Target, the bacterial small ribosomal subunit protein bS20: MPHIPVHPSAEKRHRQSEKRYAHNHAIKSRAHTAVKQALEAIGGTDRAAAELAMREAEKVLSKAASKGTIPRNTVSRRISRIAIRFHKAHGAAEA

Starting binder, a 124-residue nanobody: QVQLVESGGGLVQPGGSLRLSCAASGFTFSDYTMGWFRQDPGKEREFVAALDSEFDVIAYADSVKGRFTISRDNAKNTLYLQMNNPKPEDTAVYYCARDKDGYGLTNIAFYGYWGQGTQVTVSS

Predicted starting complex, target first:
Amino acid sequence: MPHIPVHPSAEKRHRQSEKRYAHNHAIKSRAHTAVKQALEAIGGTDRAAAELAMREAEKVLSKAASKGTIPRNTVSRRISRIAIRFHKAHGAAEA
Amino acid sequence: QVQLVESGGGLVQPGGSLRLSCAASGFTFSDYTMGWFRQDPGKEREFVAALDSEFDVIAYADSVKGRFTISRDNAKNTLYLQMNNPKPEDTAVYYCARDKDGYGLTNIAFYGYWGQGTQVTVSS
């Protein structure tokens, strides 16, 4: 017996909604991971590794803002605060 | 003036549980990274867990991941360490700490305020 054709438009919209939700969650998760990695690297002794990790966090956060996943003001503040941590650890204090 | 007072230590059996508390005063509790460190006699303090409230980031030492949980109650100005399934190697003095400028996470060098410690002993 032949299969009855499925009307895929409602299933496609539902599947795309689930895919969009999963994609946005992945973006937020990557942003959170990148920030954690930057904070850990800033606490290390390798200034170049810390700068690379900070730049990666900036890139991931900026993408999250561009996609509307994290508000731009939140992203800007987080980027600035990570940079402050980097400068405190590698730009001045030996404490 | 910053004060950190640990409590809740004691003797615990392997596979049991224990919750440590750290009462904090003299600063805006939610503005700073706080952590738990531990020390065996004659050894350096080592990182256990940290919570950064600004970035909502929690970090654990690999040796305690999945067993210990750091948390806080801002209304009580209290930091917690829930120790599930402790092992004999978790025996140590546990210290609550706050970083110097609110920017530390896992690196002990960024922490400048320490409690007196509470002893945890896991029977072997």

The site lay on target helices, where hydrophobic V35, L39 and I82 adjoined basic R78, R81, R85 and K88. The nanobody engaged it through its CDR2 and CDR3 loops. Numbering is sequential along each chain and follows no antibody scheme. All structures and effects described here were computed, not measured.

## Variant 1

In the starting binder, CDR2 residue F55 rested against target V35, L39, R78, R81, I82 and R85, while I58 and T106 grazed target K36 and E40, respectively. F55V/I58R/T106W was expected to weaken the complex greatly. No reliable binding pose emerged, possibly because valine could not cover the surface occupied by the ring.

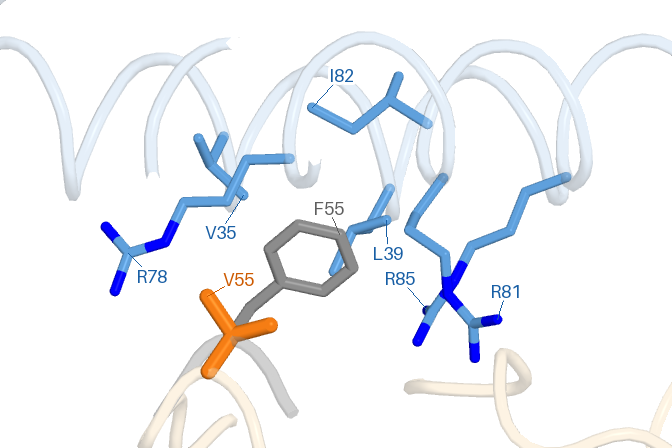
F55V, with the old side chain gray, the new one orange, and target V35, L39, R78, R81, I82 and R85 blue. The close-ups each come from a single predicted structure, whose polar contacts are dashed; only those that persist from model to model count as bonds in the text.

## Variant 2

F55I/K100R/T106N changed the same ring and two CDR3 residues: K100, which had no stable contact, and T106, beside target E40. The variant was predicted to be far less able to bind. Its placement was uncertain; isoleucine retained hydrophobicity but may have lacked the necessary flat shape.

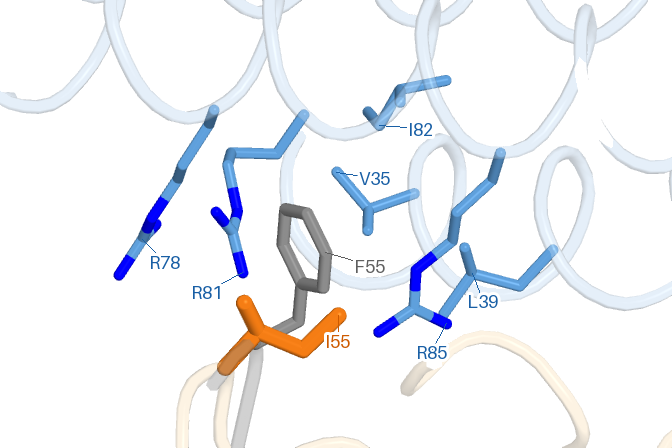
F55I beside target V35, L39 and I82.

## Variant 3

E54Q/F55Y/Y103W altered binder E54, salt-bridged to target R81, along with F55 and Y103, the latter lying against target R85 and K88. The model treated this as a major downgrade to binding. New contacts could not be assigned, but lost charge pairing or a hydroxyl in the hydrophobic patch could have contributed.

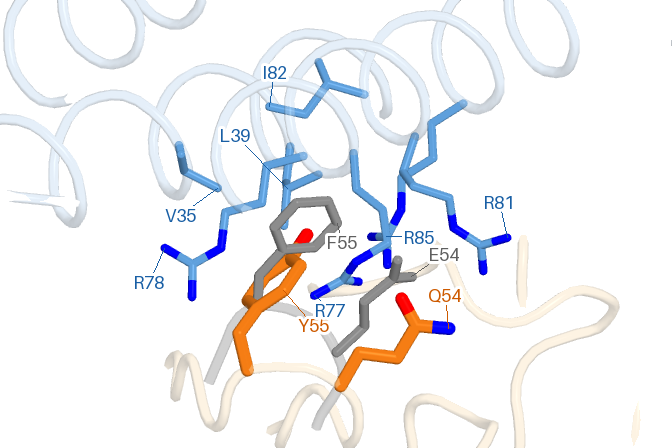
F55Y and E54Q near target L39, R81 and R85.

## Variant 4

Binder D56 made a backbone hydrogen bond to target H32, Y103 met target R85 and K88, and G104 had no persistent partner. Applied to this binder, D56E/Y103I/G104R was predicted to be detrimental. The pose was unresolved, although an added arginine might have been unwelcome near this basic surface.

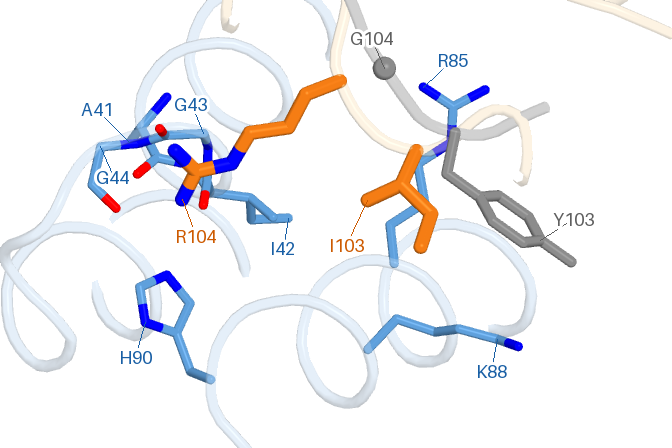
Y103I and G104R near target G43, R85 and K88.

## Variant 5

E54D/D101E/Y103D shortened the acid paired with target R81, lengthened one brushing target K88, and replaced the ring against target R85 and K88. According to the prediction, the variant bound far worse than the parent sequence. No dependable pose was found, suggesting that extra negative charge could not make up for altered reach and packing.

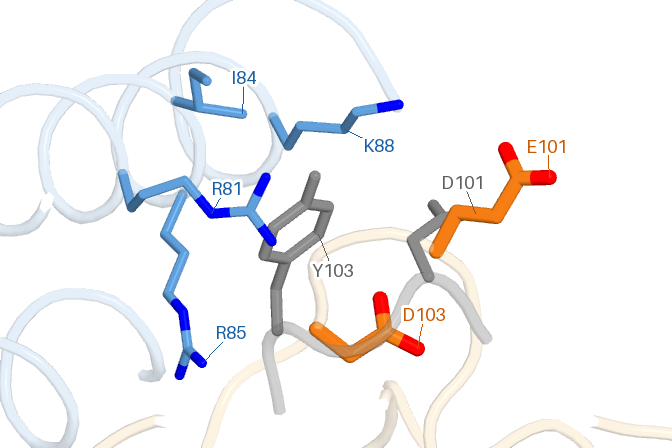
Y103D and D101E beside target R81, R85 and K88.

## Variant 6

G112A added a methyl group at a CDR3 position with no consistent target contact. It was expected to leave the complex essentially unchanged, and the parent sequence was retained. Alanine likewise found no partner, which probably explained the neutral result.

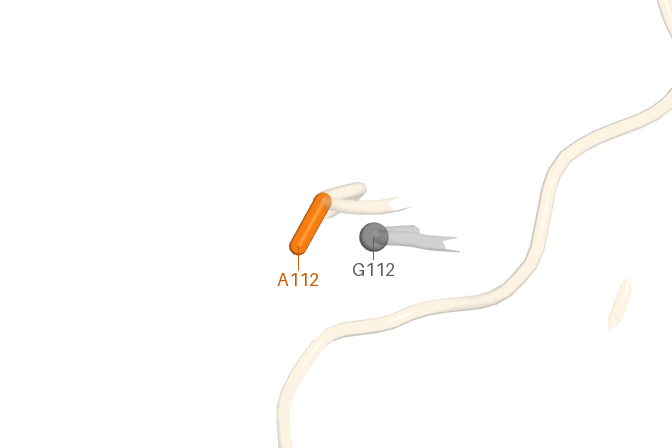
G112A, with no target residue near enough to show.

## Variant 7

K100R/G102L/Y103K changed noncontacting K100, G102 with its backbone hydrogen bond to target R85, and Y103 against target R85 and K88. The variant was modelled as better able to bind and became the parent sequence.

Binder K103 lay against target K88 and A89, L102 lightly touched target R85 and K88, and R100 still had no steady partner. The hydrocarbon portion of lysine may have supplied useful packing, but no substitution could be credited alone.

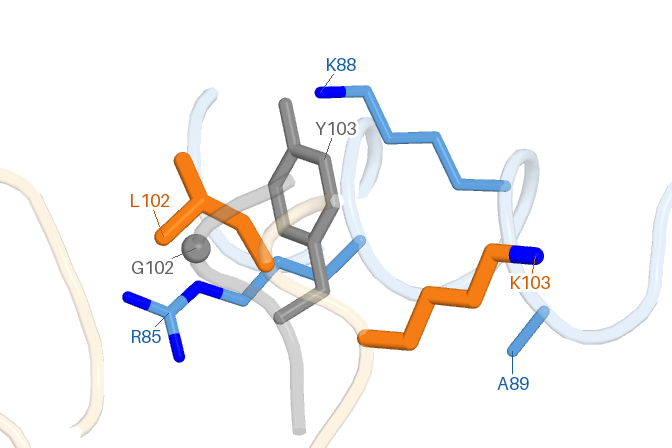
Y103K and G102L beside target R85, K88 and A89.

## Variant 8

F55E/I58Q/F110T put polar residues in place of F55 on the hydrophobic patch, I58 near target K36, and CDR3 residue F110 against target G43. This amounted to a severe downgrade in predicted binding. The binder could not be placed reliably, plausibly because two rings were lost and a charge faced nonpolar side chains.

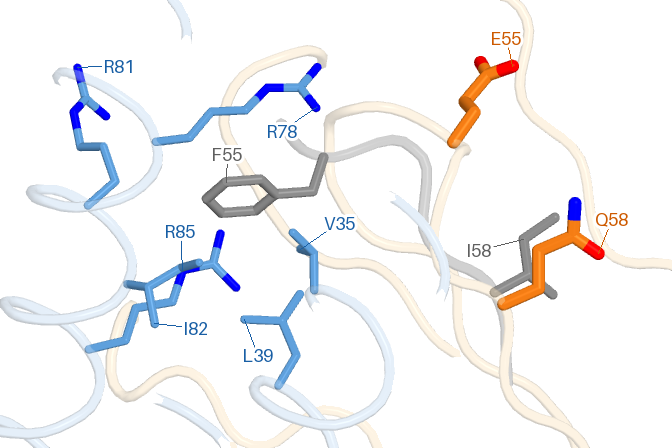
F55E and I58Q with target V35, L39 and I82.

## Variant 9

CDR3 residue L105 made only light contact with target K36, L39 and E40. On its own, L105V was predicted to be highly detrimental to binding. No credible pose remained. The shorter, beta-branched valine may have lost reach or distorted the loop, though such light contacts did not explain the size of the loss.

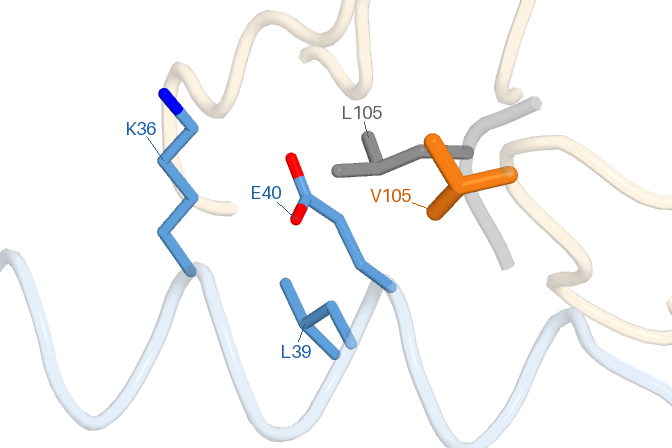
L105V beside target K36, L39 and E40.

## Variant 10

In CDR2, E54 formed salt bridges with target R77, R81 and R85, D56 had its backbone bond to target H32, and A59 skimmed target E40. According to the prediction, E54D/D56R/A59N bound far worse than the parent sequence. Its contacts were undetermined; a shorter acid and a charge reversal may have matched the target's arginines poorly.

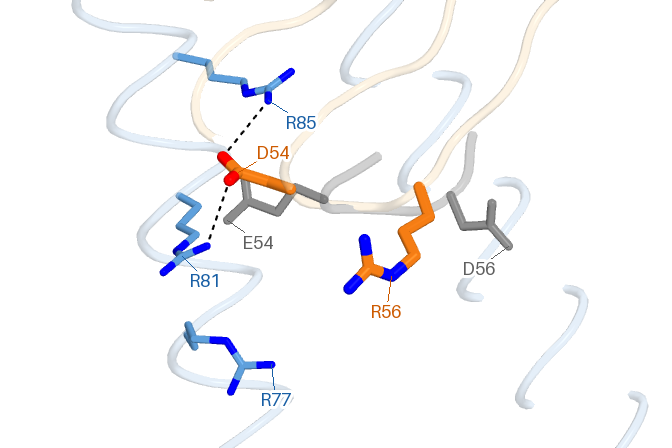
E54D and D56R with target R77, R81 and R85.

## Variant 11

E54Q/L102D/F110Y replaced the same salt-bridging glutamate, L102 at the edge of target R85 and K88, and F110 against target G43. It was expected to weaken the complex.

Binder Q54 still leaned on target R81 but formed no salt bridges. D102 only brushed target R85 and K88, and Y110 grazed target A89 in place of the G43 packing. Lost charge pairing was a likely contributor.

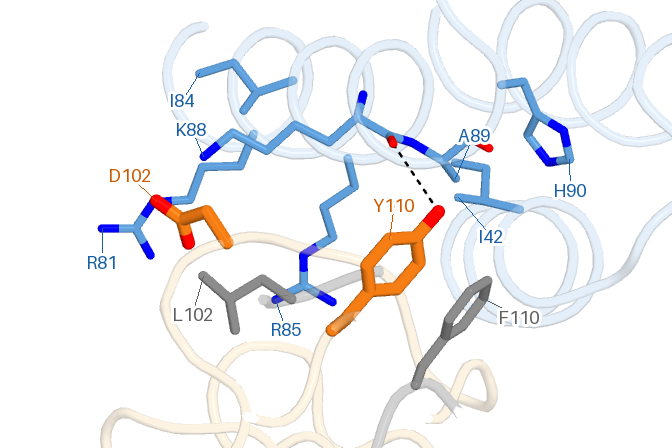
F110Y and L102D near target R85, K88 and A89.

## Variant 12

F55P/D56Y/D101G replaced the ring on the hydrophobic patch, the aspartate bonded to target H32, and D101, by now salt-bridged to target K88. The binder was predicted to be much less able to bind. It adopted no clear pose, perhaps because proline both removed packing and constrained CDR2.

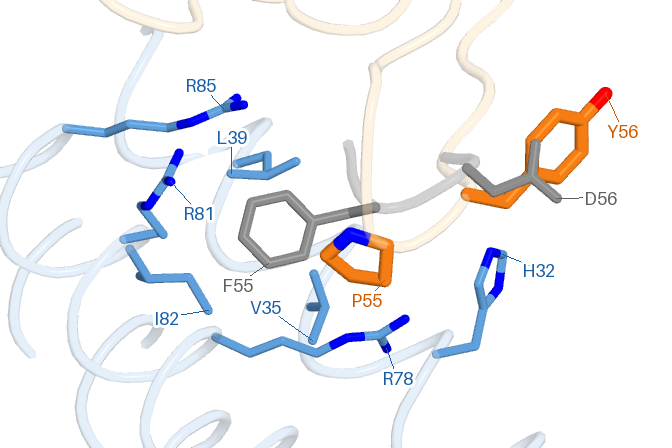
F55P and D56Y near target H32, V35 and L39.

## Variant 13

In CDR3, D101 paired with target K88, G104 lightly met target L39 and G43, and F110 covered G43. D101T/G104L/F110R registered as a large downgrade in computed binding. The geometry was uncertain, but leucine may have crowded the loop while arginine replaced a nonpolar contact.

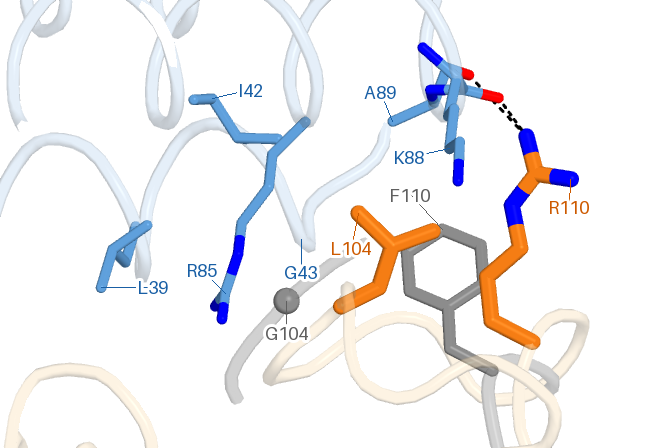
F110R and G104L near target L39, G43 and A89.

## Variant 14

Binder D52 touched target L39 and formed a salt bridge with target R85. N107 and F110 both lay against target G43, with N107 hydrogen-bonded to its backbone. Applied here, D52Q/N107S/F110Y was predicted to be strongly detrimental. No trustworthy pose resulted, possibly because both polar anchors were disrupted.

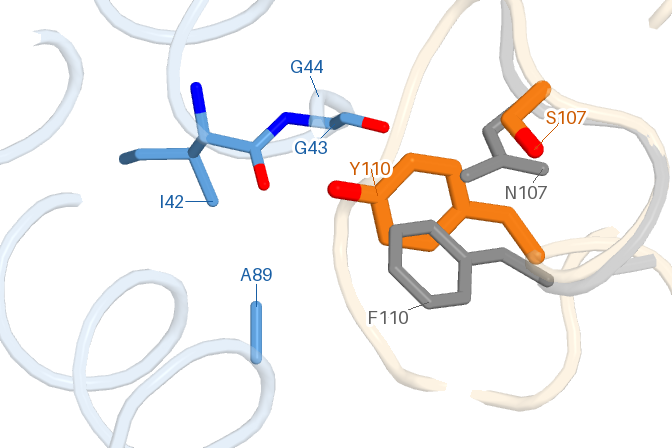
F110Y and N107S near target I42, G43 and A89.

## Variant 15

F29V/I58H/D101G changed a noncontacting CDR1 residue, the isoleucine grazing target K36, and the aspartate paired with target K88. According to the prediction, the variant bound better than the parent sequence, which it replaced.

Binder H58 gained a backbone hydrogen bond to target K36, while V29 remained without a stable contact. G101 kept only slight contact with target K88, and binder K103 now sat near the like charge of target R85. The new bond may have outweighed these costs, although the substitutions were not separated.

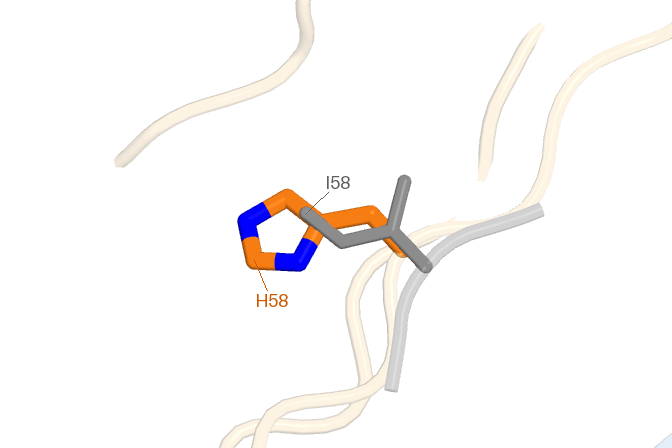
Close-up of the binder's I58H substitution.

## Variant 16

F55M/L105R/N107A altered F55 on the hydrophobic patch, L105, now settled against target L39 and E40, and N107, bonded to target G43. It was expected to weaken the complex severely. Contacts could not be resolved; losses of nonpolar packing and the hydrogen bond were plausible causes.

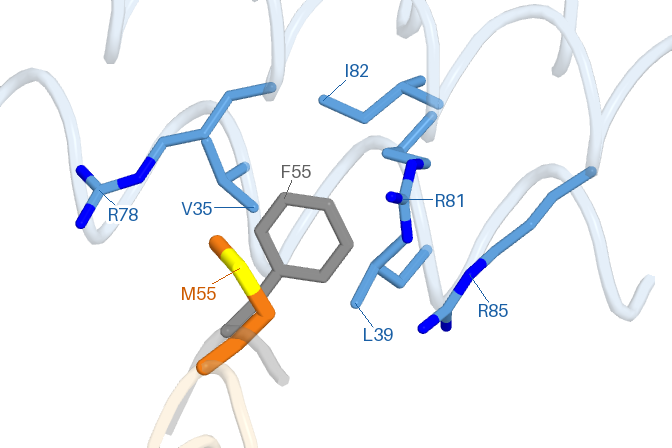
F55M among target V35, L39, R81 and I82.

## Variant 17

CDR2 residue A59 made marginal contact with target K36 and E40. A59S was predicted to leave the nanobody better able to bind and was carried forward. The serine formed a hydrogen bond with target E40. As the only change, its hydroxyl probably helped by reaching a polar partner with little added bulk.

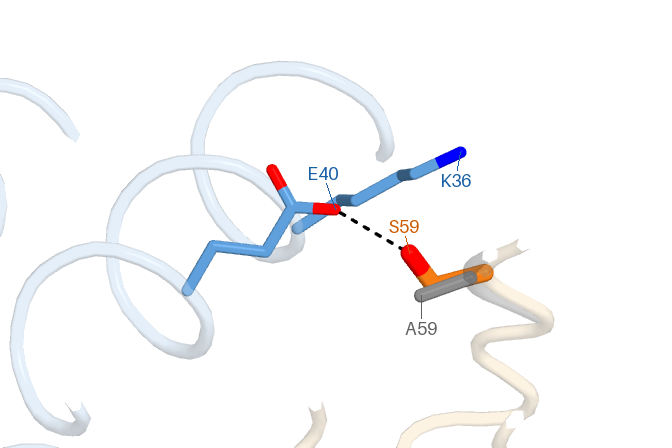
A59S beside target K36 and E40.

## Variant 18

D52W/F55Y/L105F enlarged binder residues that all contacted target L39, including the aspartate paired with target R85. The model rated it a steep downgrade to binding. No convincing arrangement was found, consistent with crowding around target L39 and loss of the salt bridge.

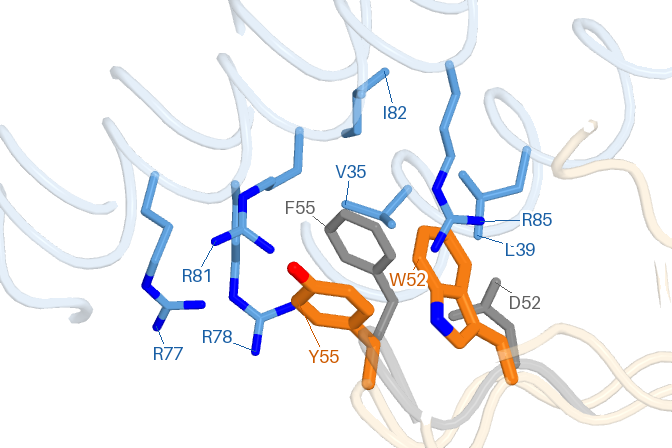
F55Y and D52W near target L39, R81 and R85.

## Variant 19

Binder F55 covered the hydrophobic patch, V57 rested on target K36 and L39, and G101 just reached target K88. Applied to the parent sequence, F55D/V57Y/G101S was predicted to be very detrimental. The pose was undefined; a short acid probably suited the patch poorly, and tyrosine may have been too bulky.

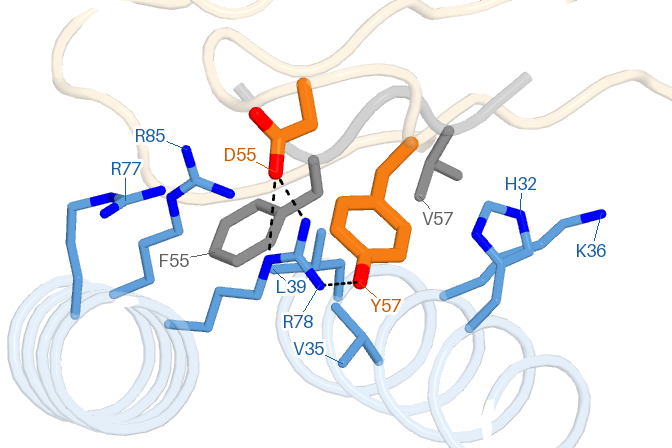
F55D and V57Y near target V35, K36 and L39.

## Resulting design

The best design was variant 17, carrying F29V/I58H/A59S/K100R/D101G/G102L/Y103K. Its predicted binding was far better than that of the starting nanobody, and its interface was modelled with moderate confidence.

Final sequence: QVQLVESGGGLVQPGGSLRLSCAASGFTVSDYTMGWFRQDPGKEREFVAALDSEFDVHSYADSVKGRFTISRDNAKNTLYLQMNNPKPEDTAVYYCARDRGLKGLTNIAFYGYWGQGTQVTVSS

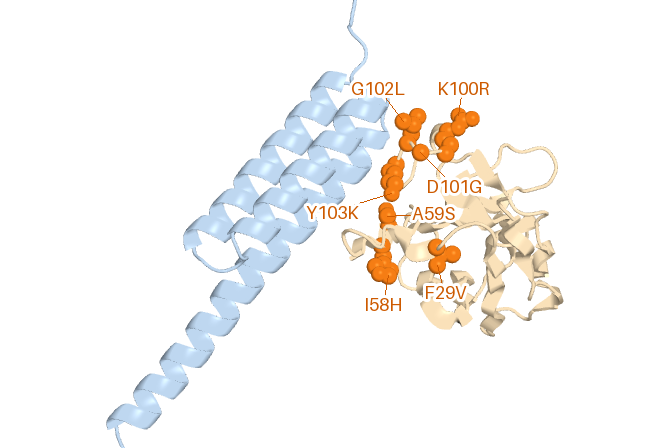
The final complex, with the target pale blue, the binder pale orange, and side chains differing from the start as orange spheres.

The predictions favored a closely fitted hydrophobic center: binder F55 against target V35, L39, I82 and the neighboring arginines, with V57 and L105 also meeting target L39. Every variant that replaced F55 fared far worse, although each carried other substitutions. The case for leucine at 105 was more direct, since valine alone caused a large predicted loss.

Around this center, the predictions favored acids at binder positions 52 and 54, facing target R85 and R81, and a small hydrogen-bonding residue at 59, facing target E40. Binder D56 and H58 made backbone hydrogen bonds with target H32 and K36, while N107 and F110 supplied a hydrogen bond and aromatic packing at target G43. Binder positions 100 to 103 were more adaptable, and neither the ring at 103 nor the salt bridge from 101 was indispensable.

On this evidence, largely from combined substitutions, the predictions argued against replacing F55 or L105, neutralizing or shortening the salt-bridging CDR2 acids, crowding target L39, and disturbing the contacts at target G43.